Mutating a minibinder against a DUF4440 domain-containing protein

The target is a DUF4440 domain-containing protein from Myxococcaceae.

Target sequence: MTTSSADDVNTLTKLEGDVMRAIQTKDLATLKALTSEDFIYRGADGAEMNRETFVTGVNEIPGHITSIEADGMKTHVFGDTGIMAGIQRSRLRMTDGSEASDAVYFTDVWQRRDGKWLMVFAHSSPVPPTDAVPQPQ

Starting binder sequence: SARRLLRRLIRRFDPFGPLAKVFERYLDAGDLRRIVDASTPEGQWFRRQMRRYLSPEEYEEVMREARR

Structure prediction before any mutation:
């Protein structure tokens, strides 16, 4: 079957969801299967993780991730490269019962290798309180 | 100061926003003991980040301030 850009967008949208659920459930095997061996995660200034460190970091998150979802996703596909950007919204319950939520910008880069899409780069950043773009209510 | 160092580290180390929000809340309340409390999984986690990313001198500065 010949894939099209629309088919690839649908596939990448599903795979982003699979990654989020794997993070939520600490499904490390799925995280490893969907990331490349040369995967790089880059956060705020000075934070860079390879695949091993990223997977370990997910495993070490204390408490319960009660939800993690993406909103407003935009997708660009260029042959064997896909770029997914959006807002990840998540909620965490700590072991002492306290709760927190957040929304962060993300940009993820996927590459098709040997017929499979793998995440090769991920960049997340917080929405800065002082730099937030005003939104009409 | 230890408080300023902790705020920079929380923002720098946090690939997962809700966790950072919890620690920022503790820091804003001045509750440094809770941030580094080894009896909790959250404090154990934060101590691991400090060991990974702080010099021994910086680590001791944070711990000293938390004991005050």
């Amino acid at each position: 079957m010949t894939t099209s850009s629309a088919d690839d967008v649908n596939t990448l949208t599903k795979l982003e969801g699979d990654v989020m659920r794997a993070i939520q459930t600490k499904d490390l095997a799925t995280l490893k299967a969907l990331t490349s061996e040369d995967f790089i995660y880059r956060g705020a200034d000075g934070a860079e993780m390879n695949r091993e460190t990223f997977v370990t970091g997910v495993n070490e998150i204390p408490g319960h991730i009660t939800s993690i979802e993406a909103d407003g996703m935009k997708t660009h596909v260029f042959g064997d490269t896909g770029i997914m950007a959006g807002i990840q919204r998540s909620r965490l319950r700590m072991t002492d019962g306290s709760e927190a939520s957040d929304a962060v910008y993300f940009t993820d880069v996927w590459q098709r290798r040997d017929g499979k899409w793998l995440m090769v780069f991920a960049h997340s950043s917080p929405v800065p309180p002082t730099d937030a773009v005003p939104q009409p209510q | 100061s230890a408080r300023r160092l902790l705020r920079r580290l929380i923002r720098r180390f946090d690939p997962f926003g809700p966790l950072a929000k919890v620690f920022e809340r503790y820091l804003d309340a001045g509750d440094l003991r809770r941030i580094v409390d080894a009896s909790t999984p959250e404090g154990q986690w934060f101590r691991r980040q400090m060991r990974r990313y702080l010099s021994p001198e910086e680590y001791e500065e944070v711990m000293r301030e938390a004991r005050r």

All structures and binding effects described here are computed predictions, not laboratory measurements.

1. Would Glu42 to Asp make the binder better? In the starting design, which is the baseline until something beats it, Glu42 lies against target Pro62 and Met94 and hydrogen-bonds to Thr95. The answer is probably not: predicted binding looks unchanged, and the mutation is set aside. Asp keeps Met94 and the bonds to Thr95, which may be why it is tolerated, but it loses Pro62 and sits near the target's negative Asp96.

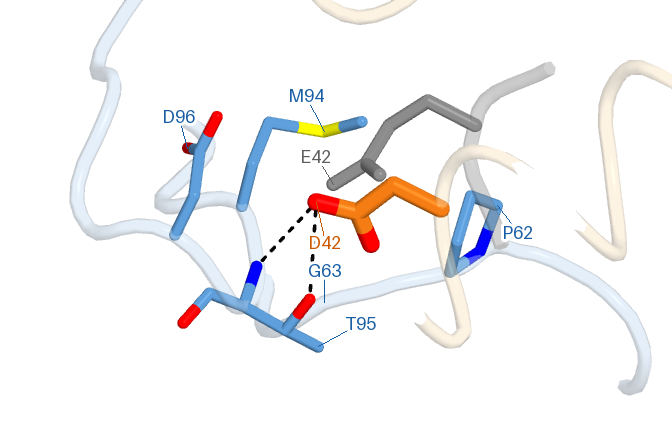
Binder Glu42 (gray) to Asp (orange), with target Pro62, Met94, Thr95 and Asp96 in blue. Throughout, dashed lines are the polar contacts of just the one model drawn; the description keeps to bonds found in a majority of the models.

2. Binder Arg52, in the fourth helix, forms a salt bridge with target Glu60. Is Arg52 to Lys expected to increase affinity? No; little change is expected, and Arg stays. Lys only grazes Glu60, which suggests that this salt bridge contributes little.

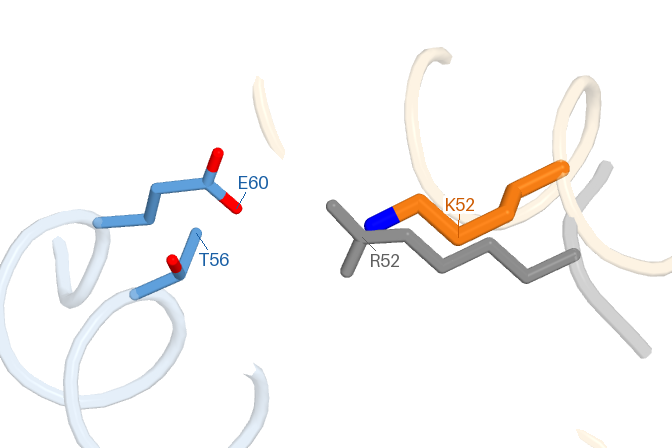
Binder Arg52 to Lys, with target Thr56 and Glu60.

3. In the same helix, binder Trp45 rests on target Glu60 and Pro62. Does Trp45 to Thr give a stronger binder, a weaker one, or no change? The prediction is a weaker binder, so Trp stays. The mutant cannot be placed reliably on the target, leaving its contacts unknown. A small Thr probably cannot cover the surface that the broad indole ring does.

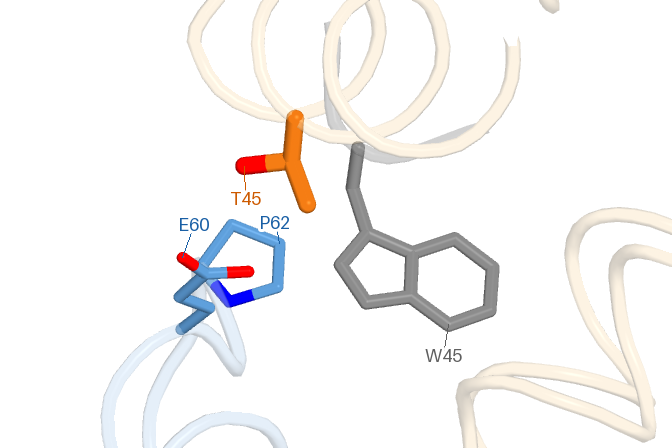
Binder Trp45 to Thr, with target Glu60 and Pro62.

4. Binder Pro18, early in the second helix, nestles against the target's strands at Ser90, Arg91, Leu92, Ao100's stretch from Ala100 to Asp102. How would a version differing only by Pro18 to Trp compare? Its predicted affinity is lower than the baseline's, and Pro is kept. No dependable bound arrangement emerges, but a site that fits a compact proline plausibly lacks room for Trp.

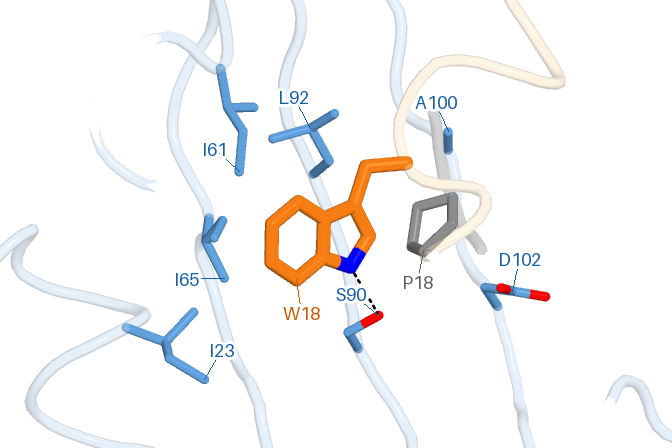
Binder Pro18 to Trp, with target Ile61, Ile65, Ser90, Leu92, Ala100 and Asp102.

5. Binder Leu19 sits on a nonpolar patch of target Pro62, Leu92 and Met94. Is binding impaired by Leu19 to Arg? Yes, it is predicted to be impaired, and the baseline stands. How the mutant would sit is uncertain. A likely cause is that the long, charged Arg matches neither the shape nor the chemistry of this patch.

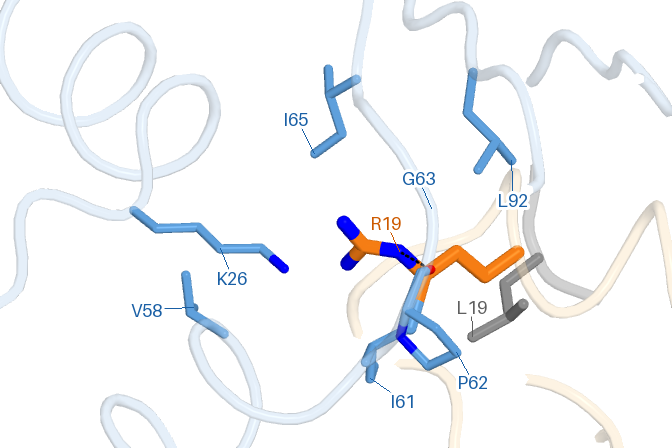
Binder Leu19 to Arg, with target Ile61, Pro62, Ile65 and Leu92.

6. Binder Arg12, in the first helix, leans on target Asp45. Would Arg12 to Ile make the binder better? Probably not; computed binding looks unchanged, and Arg remains. Ile just brushes target Asp45 and Ala47, while binder Glu42 gains a hydrogen bond to the backbone of target Asp96. The positive charge at position 12 seems dispensable.

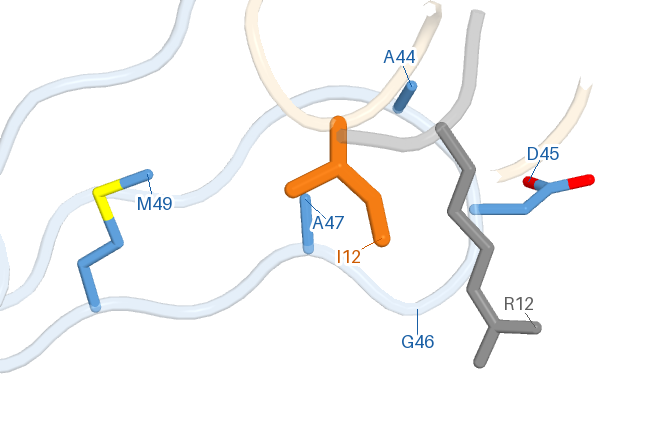
Binder Arg12 to Ile, with target Asp45, Ala47 and Met49.

7. Is Arg12 to Pro, at that same contact with target Asp45, expected to raise affinity? No; about the same affinity is expected, so the baseline holds. Pro still rests against Asp45, and the backbone of binder Asp14 gains a hydrogen bond to target Tyr41. Proline often disrupts helices, but may be tolerated this close to a helix's end.

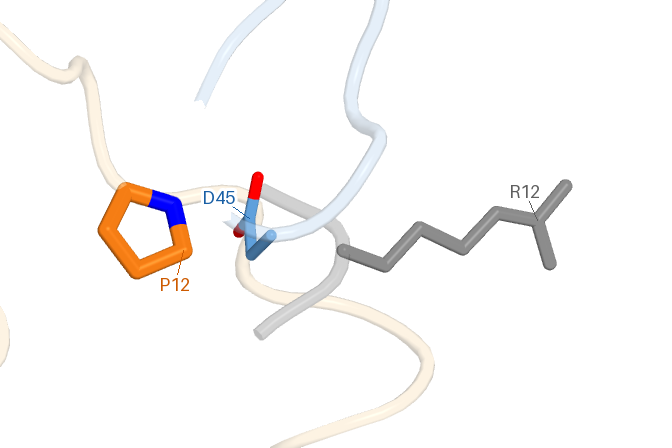
Binder Arg12 to Pro beside target Asp45, with the old binder laid onto the new pose.

8. Binder Gly17, in the second helix, hardly reaches target Asp102. Where does Gly17 to Tyr belong: stronger, weaker or unchanged? Predicted binding is essentially unchanged, and Tyr is not adopted. Its ring lies against target Asp102 and Val104, and binder Tyr26 gains a hydrogen bond to target Ser98. There appears to be room here, but filling it is not enough.

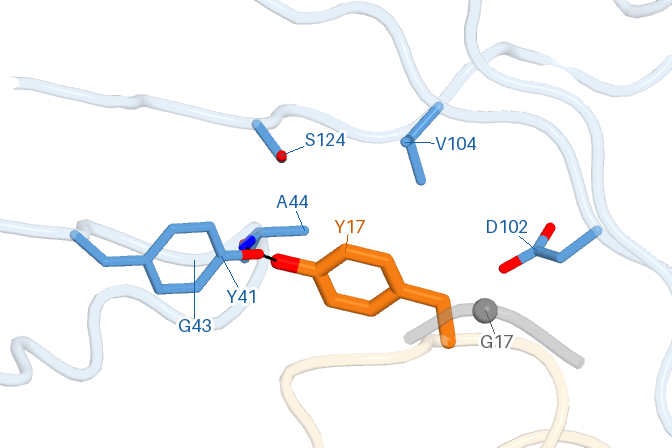
Binder Gly17 to Tyr, with target Tyr41, Asp102 and Val104.

9. Imagine the baseline with only Leu19 to Trp, where the binder meets target Pro62, Leu92 and Met94. How would its affinity compare? It is predicted to be lower, so Leu stays. The modelled complex is too uncertain to show new contacts. Since both Arg and Trp do worse, the site probably selects for size and shape, and being hydrophobic does not suffice.

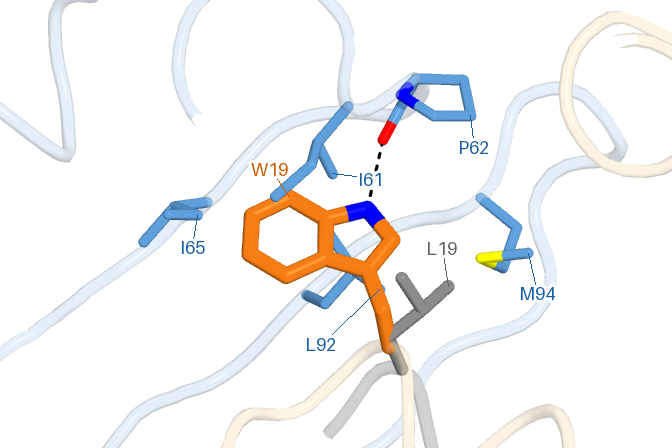
Binder Leu19 to Trp, with target Pro62, Leu92 and Met94.

10. Binder Tyr26, farther along the second helix, makes only glancing contact with target Asp96 and Ser98. Is binding impaired by Tyr26 to Arg? Not at all; it is predicted to be enhanced, and this design becomes the baseline. Arg forms a salt bridge with Asp96 and a hydrogen bond with Ser98. Binder Phe23 also settles on target Met94, and binder Glu42 bonds to the backbone of Asp96. A flexible, polar side chain may suit this polar corner better than an aromatic ring.

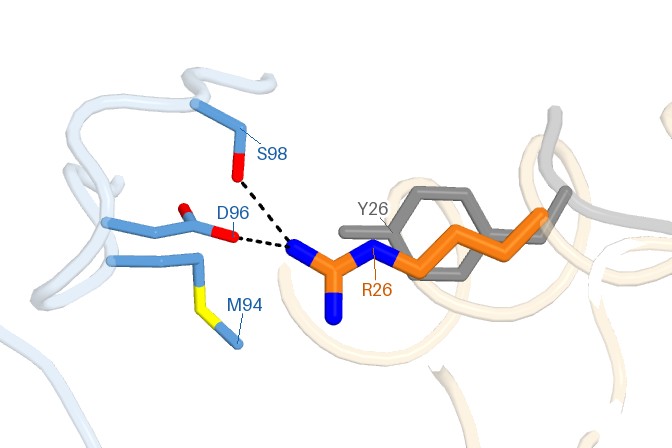
Binder Tyr26 to Arg, with target Met94, Asp96 and Ser98.

11. Binder Arg11, in the first helix, is at the edge of contact with target Asp45. Would Arg11 to Glu improve the binder? Probably not; predicted binding looks worse, and Arg is retained. Glu touches Asp45 just as lightly, so the contacts do not explain the result. Longer-range repulsion between the acids is one possibility.

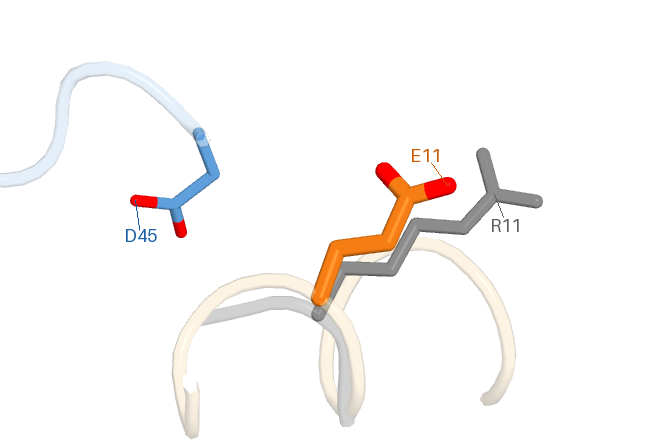
Binder Arg11 to Glu, with target Asp45.

12. Binder Pro15, in the loop after the first helix, touches target Tyr41 and Met49. Should Pro15 to Trp increase affinity? Yes, an increase is expected, and Trp15 joins Arg26 in the baseline. Trp keeps those partners and extends to target Gly57, Val58 and Ile61. Its binder neighbor Phe16 leaves Gly57 and Val58 for target Ile65, Ser90 and Leu92, and binder Asp14 is no longer close to target Asp102. Fuller coverage of this largely nonpolar surface is the likely benefit, perhaps helped by less charge repulsion.

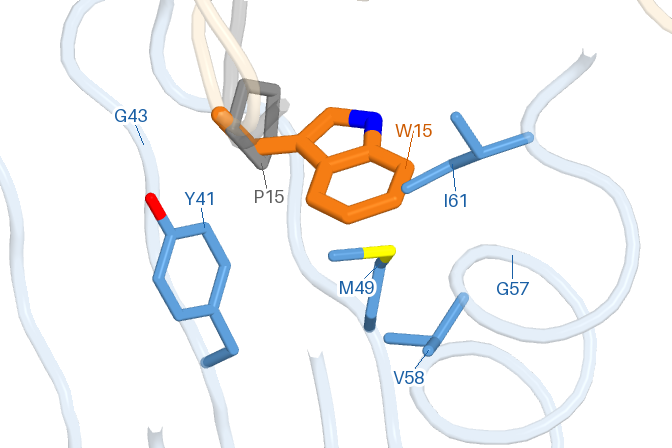
Binder Pro15 to Trp, with target Tyr41, Met49, Gly57, Val58 and Ile61.

13. Binder Gly17 still only skims target Asp102. Does Gly17 to Asp make binding stronger, weaker or no different? It is predicted to be far weaker, and the mutation is dropped. The new Asp presses against Asp102, and binder Pro18 loses contact with target Leu92. As the larger Tyr is tolerated in trial 8, repulsion between negative charges is a likelier cause than crowding.

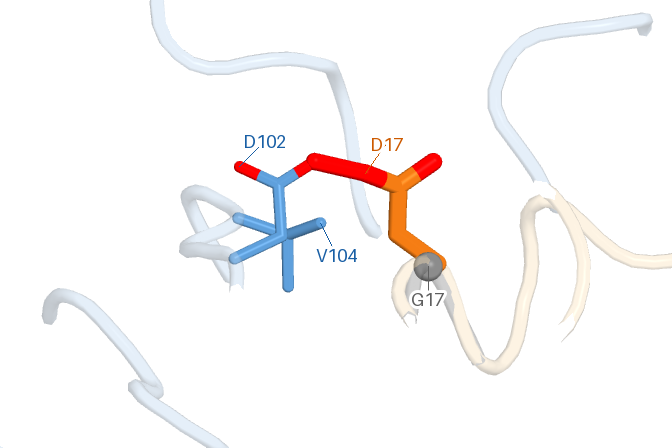
Binder Gly17 to Asp, with target Asp102 and Val104.

14. Binder Pro18 spans target Ser90 through Leu92 and Ala100 through Asp102. How would affinity compare if the only mutation were Pro18 to Val? It is computed to be far lower, so Pro stays. Val loses Ser90 and Arg91 while keeping the rest. Binder Trp15 also loses target Val58, and binder Phe16 loses target Ser90 and Leu92. With Trp also unfavorable here, proline's rigid ring probably both fits the site and positions the preceding loop.

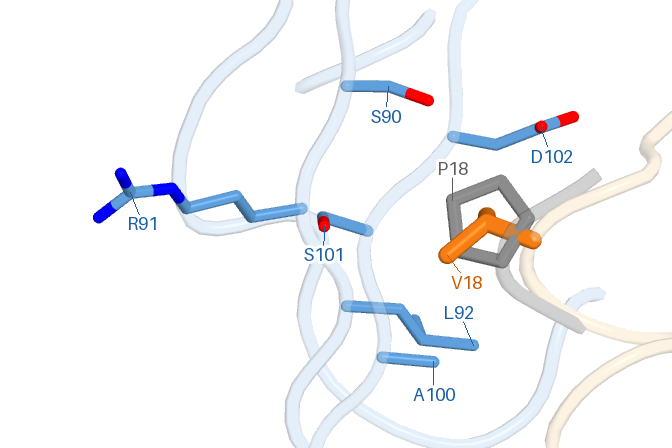
Binder Pro18 to Val, with target Ser90, Arg91, Leu92, Ala100, Ser101 and Asp102.

15. Binder Arg26 has a salt bridge to target Asp96 and a hydrogen bond to target Ser98. Does Arg26 to Gln impair binding? No, predicted binding is about preserved, though with no gain the baseline keeps Arg. Gln scarcely reaches either partner. This suggests that the improvement in trial 10 may owe as much to replacing Tyr with a flexible, polar residue as to the salt bridge.

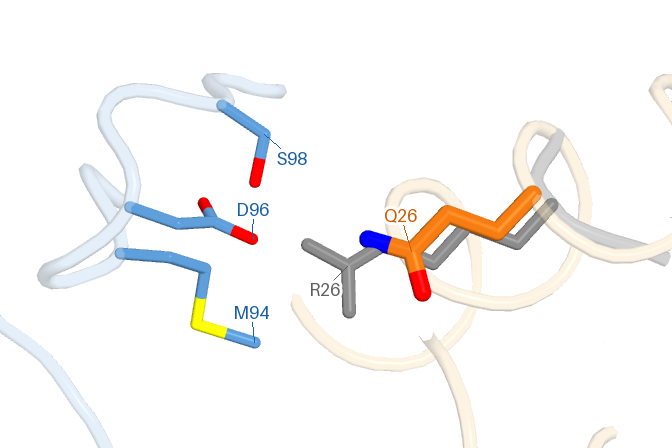
Binder Arg26 to Gln, with target Met94, Asp96 and Ser98.

16. In the current baseline, binder Arg12 only brushes target Asp45 and Ala47. Would Arg12 to Trp make a better binder? Probably not; modelled binding looks unchanged, and Arg stays. Even this large ring makes only faint contact with target Asp45, Gly46 and Ala47. Together with the Ile and Pro results, this suggests that position 12 is peripheral.

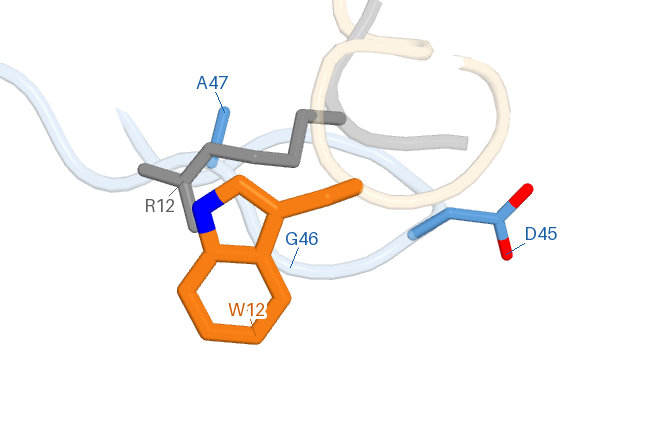
Binder Arg12 to Trp, with target Asp45, Gly46 and Ala47.

17. Is Gly17 to Arg, at the binder's faint contact with target Asp102, expected to increase affinity? Yes, an increase is expected, and the mutation enters the baseline. Arg lies along target Asp102 and Val104 and forms a salt bridge with Asp102. Binder Lys21 gives up its own bridge to Asp102 and gains contact with target Ala100, while binder Pro18 loses target Leu92. With Tyr making little difference and Asp faring far worse, charge probably decides the outcome here.

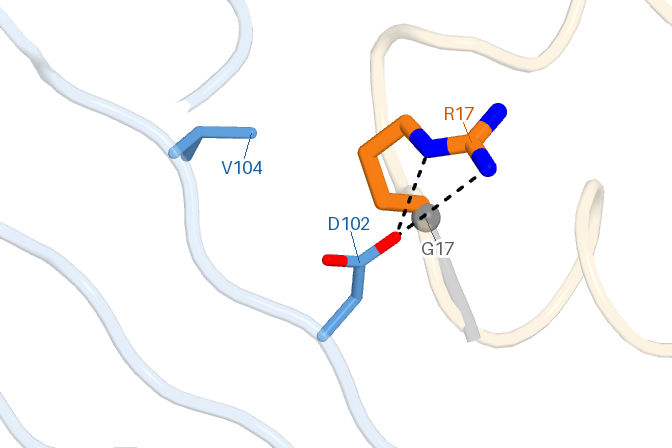
Binder Gly17 to Arg, with target Asp102 and Val104.

The best design overall carries Pro15 to Trp, Gly17 to Arg and Tyr26 to Arg. It is predicted to bind far better than the starting design, and its interface is modelled with confidence.

Final binder sequence: SARRLLRRLIRRFDWFRPLAKVFERRLDAGDLRRIVDASTPEGQWFRRQMRRYLSPEEYEEVMREARR

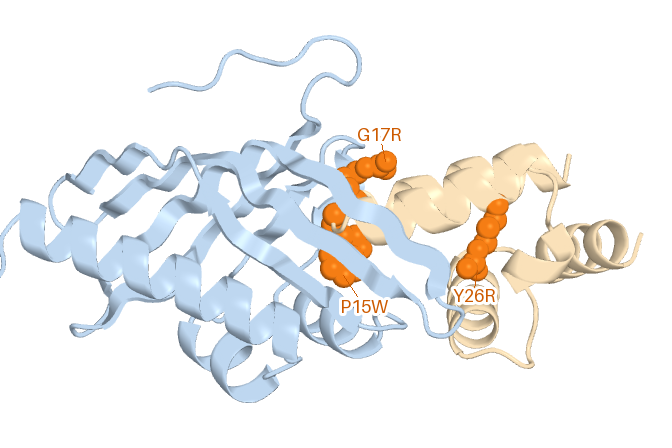
The final complex, with the target in pale blue, the binder in pale orange and the side chains that differ from the start as orange spheres.

For this target, the predictions favor a closely fitted nonpolar center. Binder Trp15 and Phe16 lay aromatic rings over the target surface around Tyr41, Met49, Ile61 and Ile65. Position 18 favors a compact, rigid Pro against the target's strands, position 19 a medium-sized Leu against target Pro62 and Leu92, and position 45 a broad Trp over target Glu60 and Pro62.

Around that center, the predictions favor side chains compatible with the target's acids: a positive Arg at binder position 17 facing Asp102, and a flexible, polar Arg or Gln at position 26 near Asp96. Binder position 12 accepts varied residues, and positions 42 and 52 accept conservative swaps, all without predicted gain. The changes to avoid, by these predictions, are an acid at binder position 17 or 11, Trp or Val in place of Pro18, Arg or Trp in place of Leu19, and shrinking Trp45 to Thr.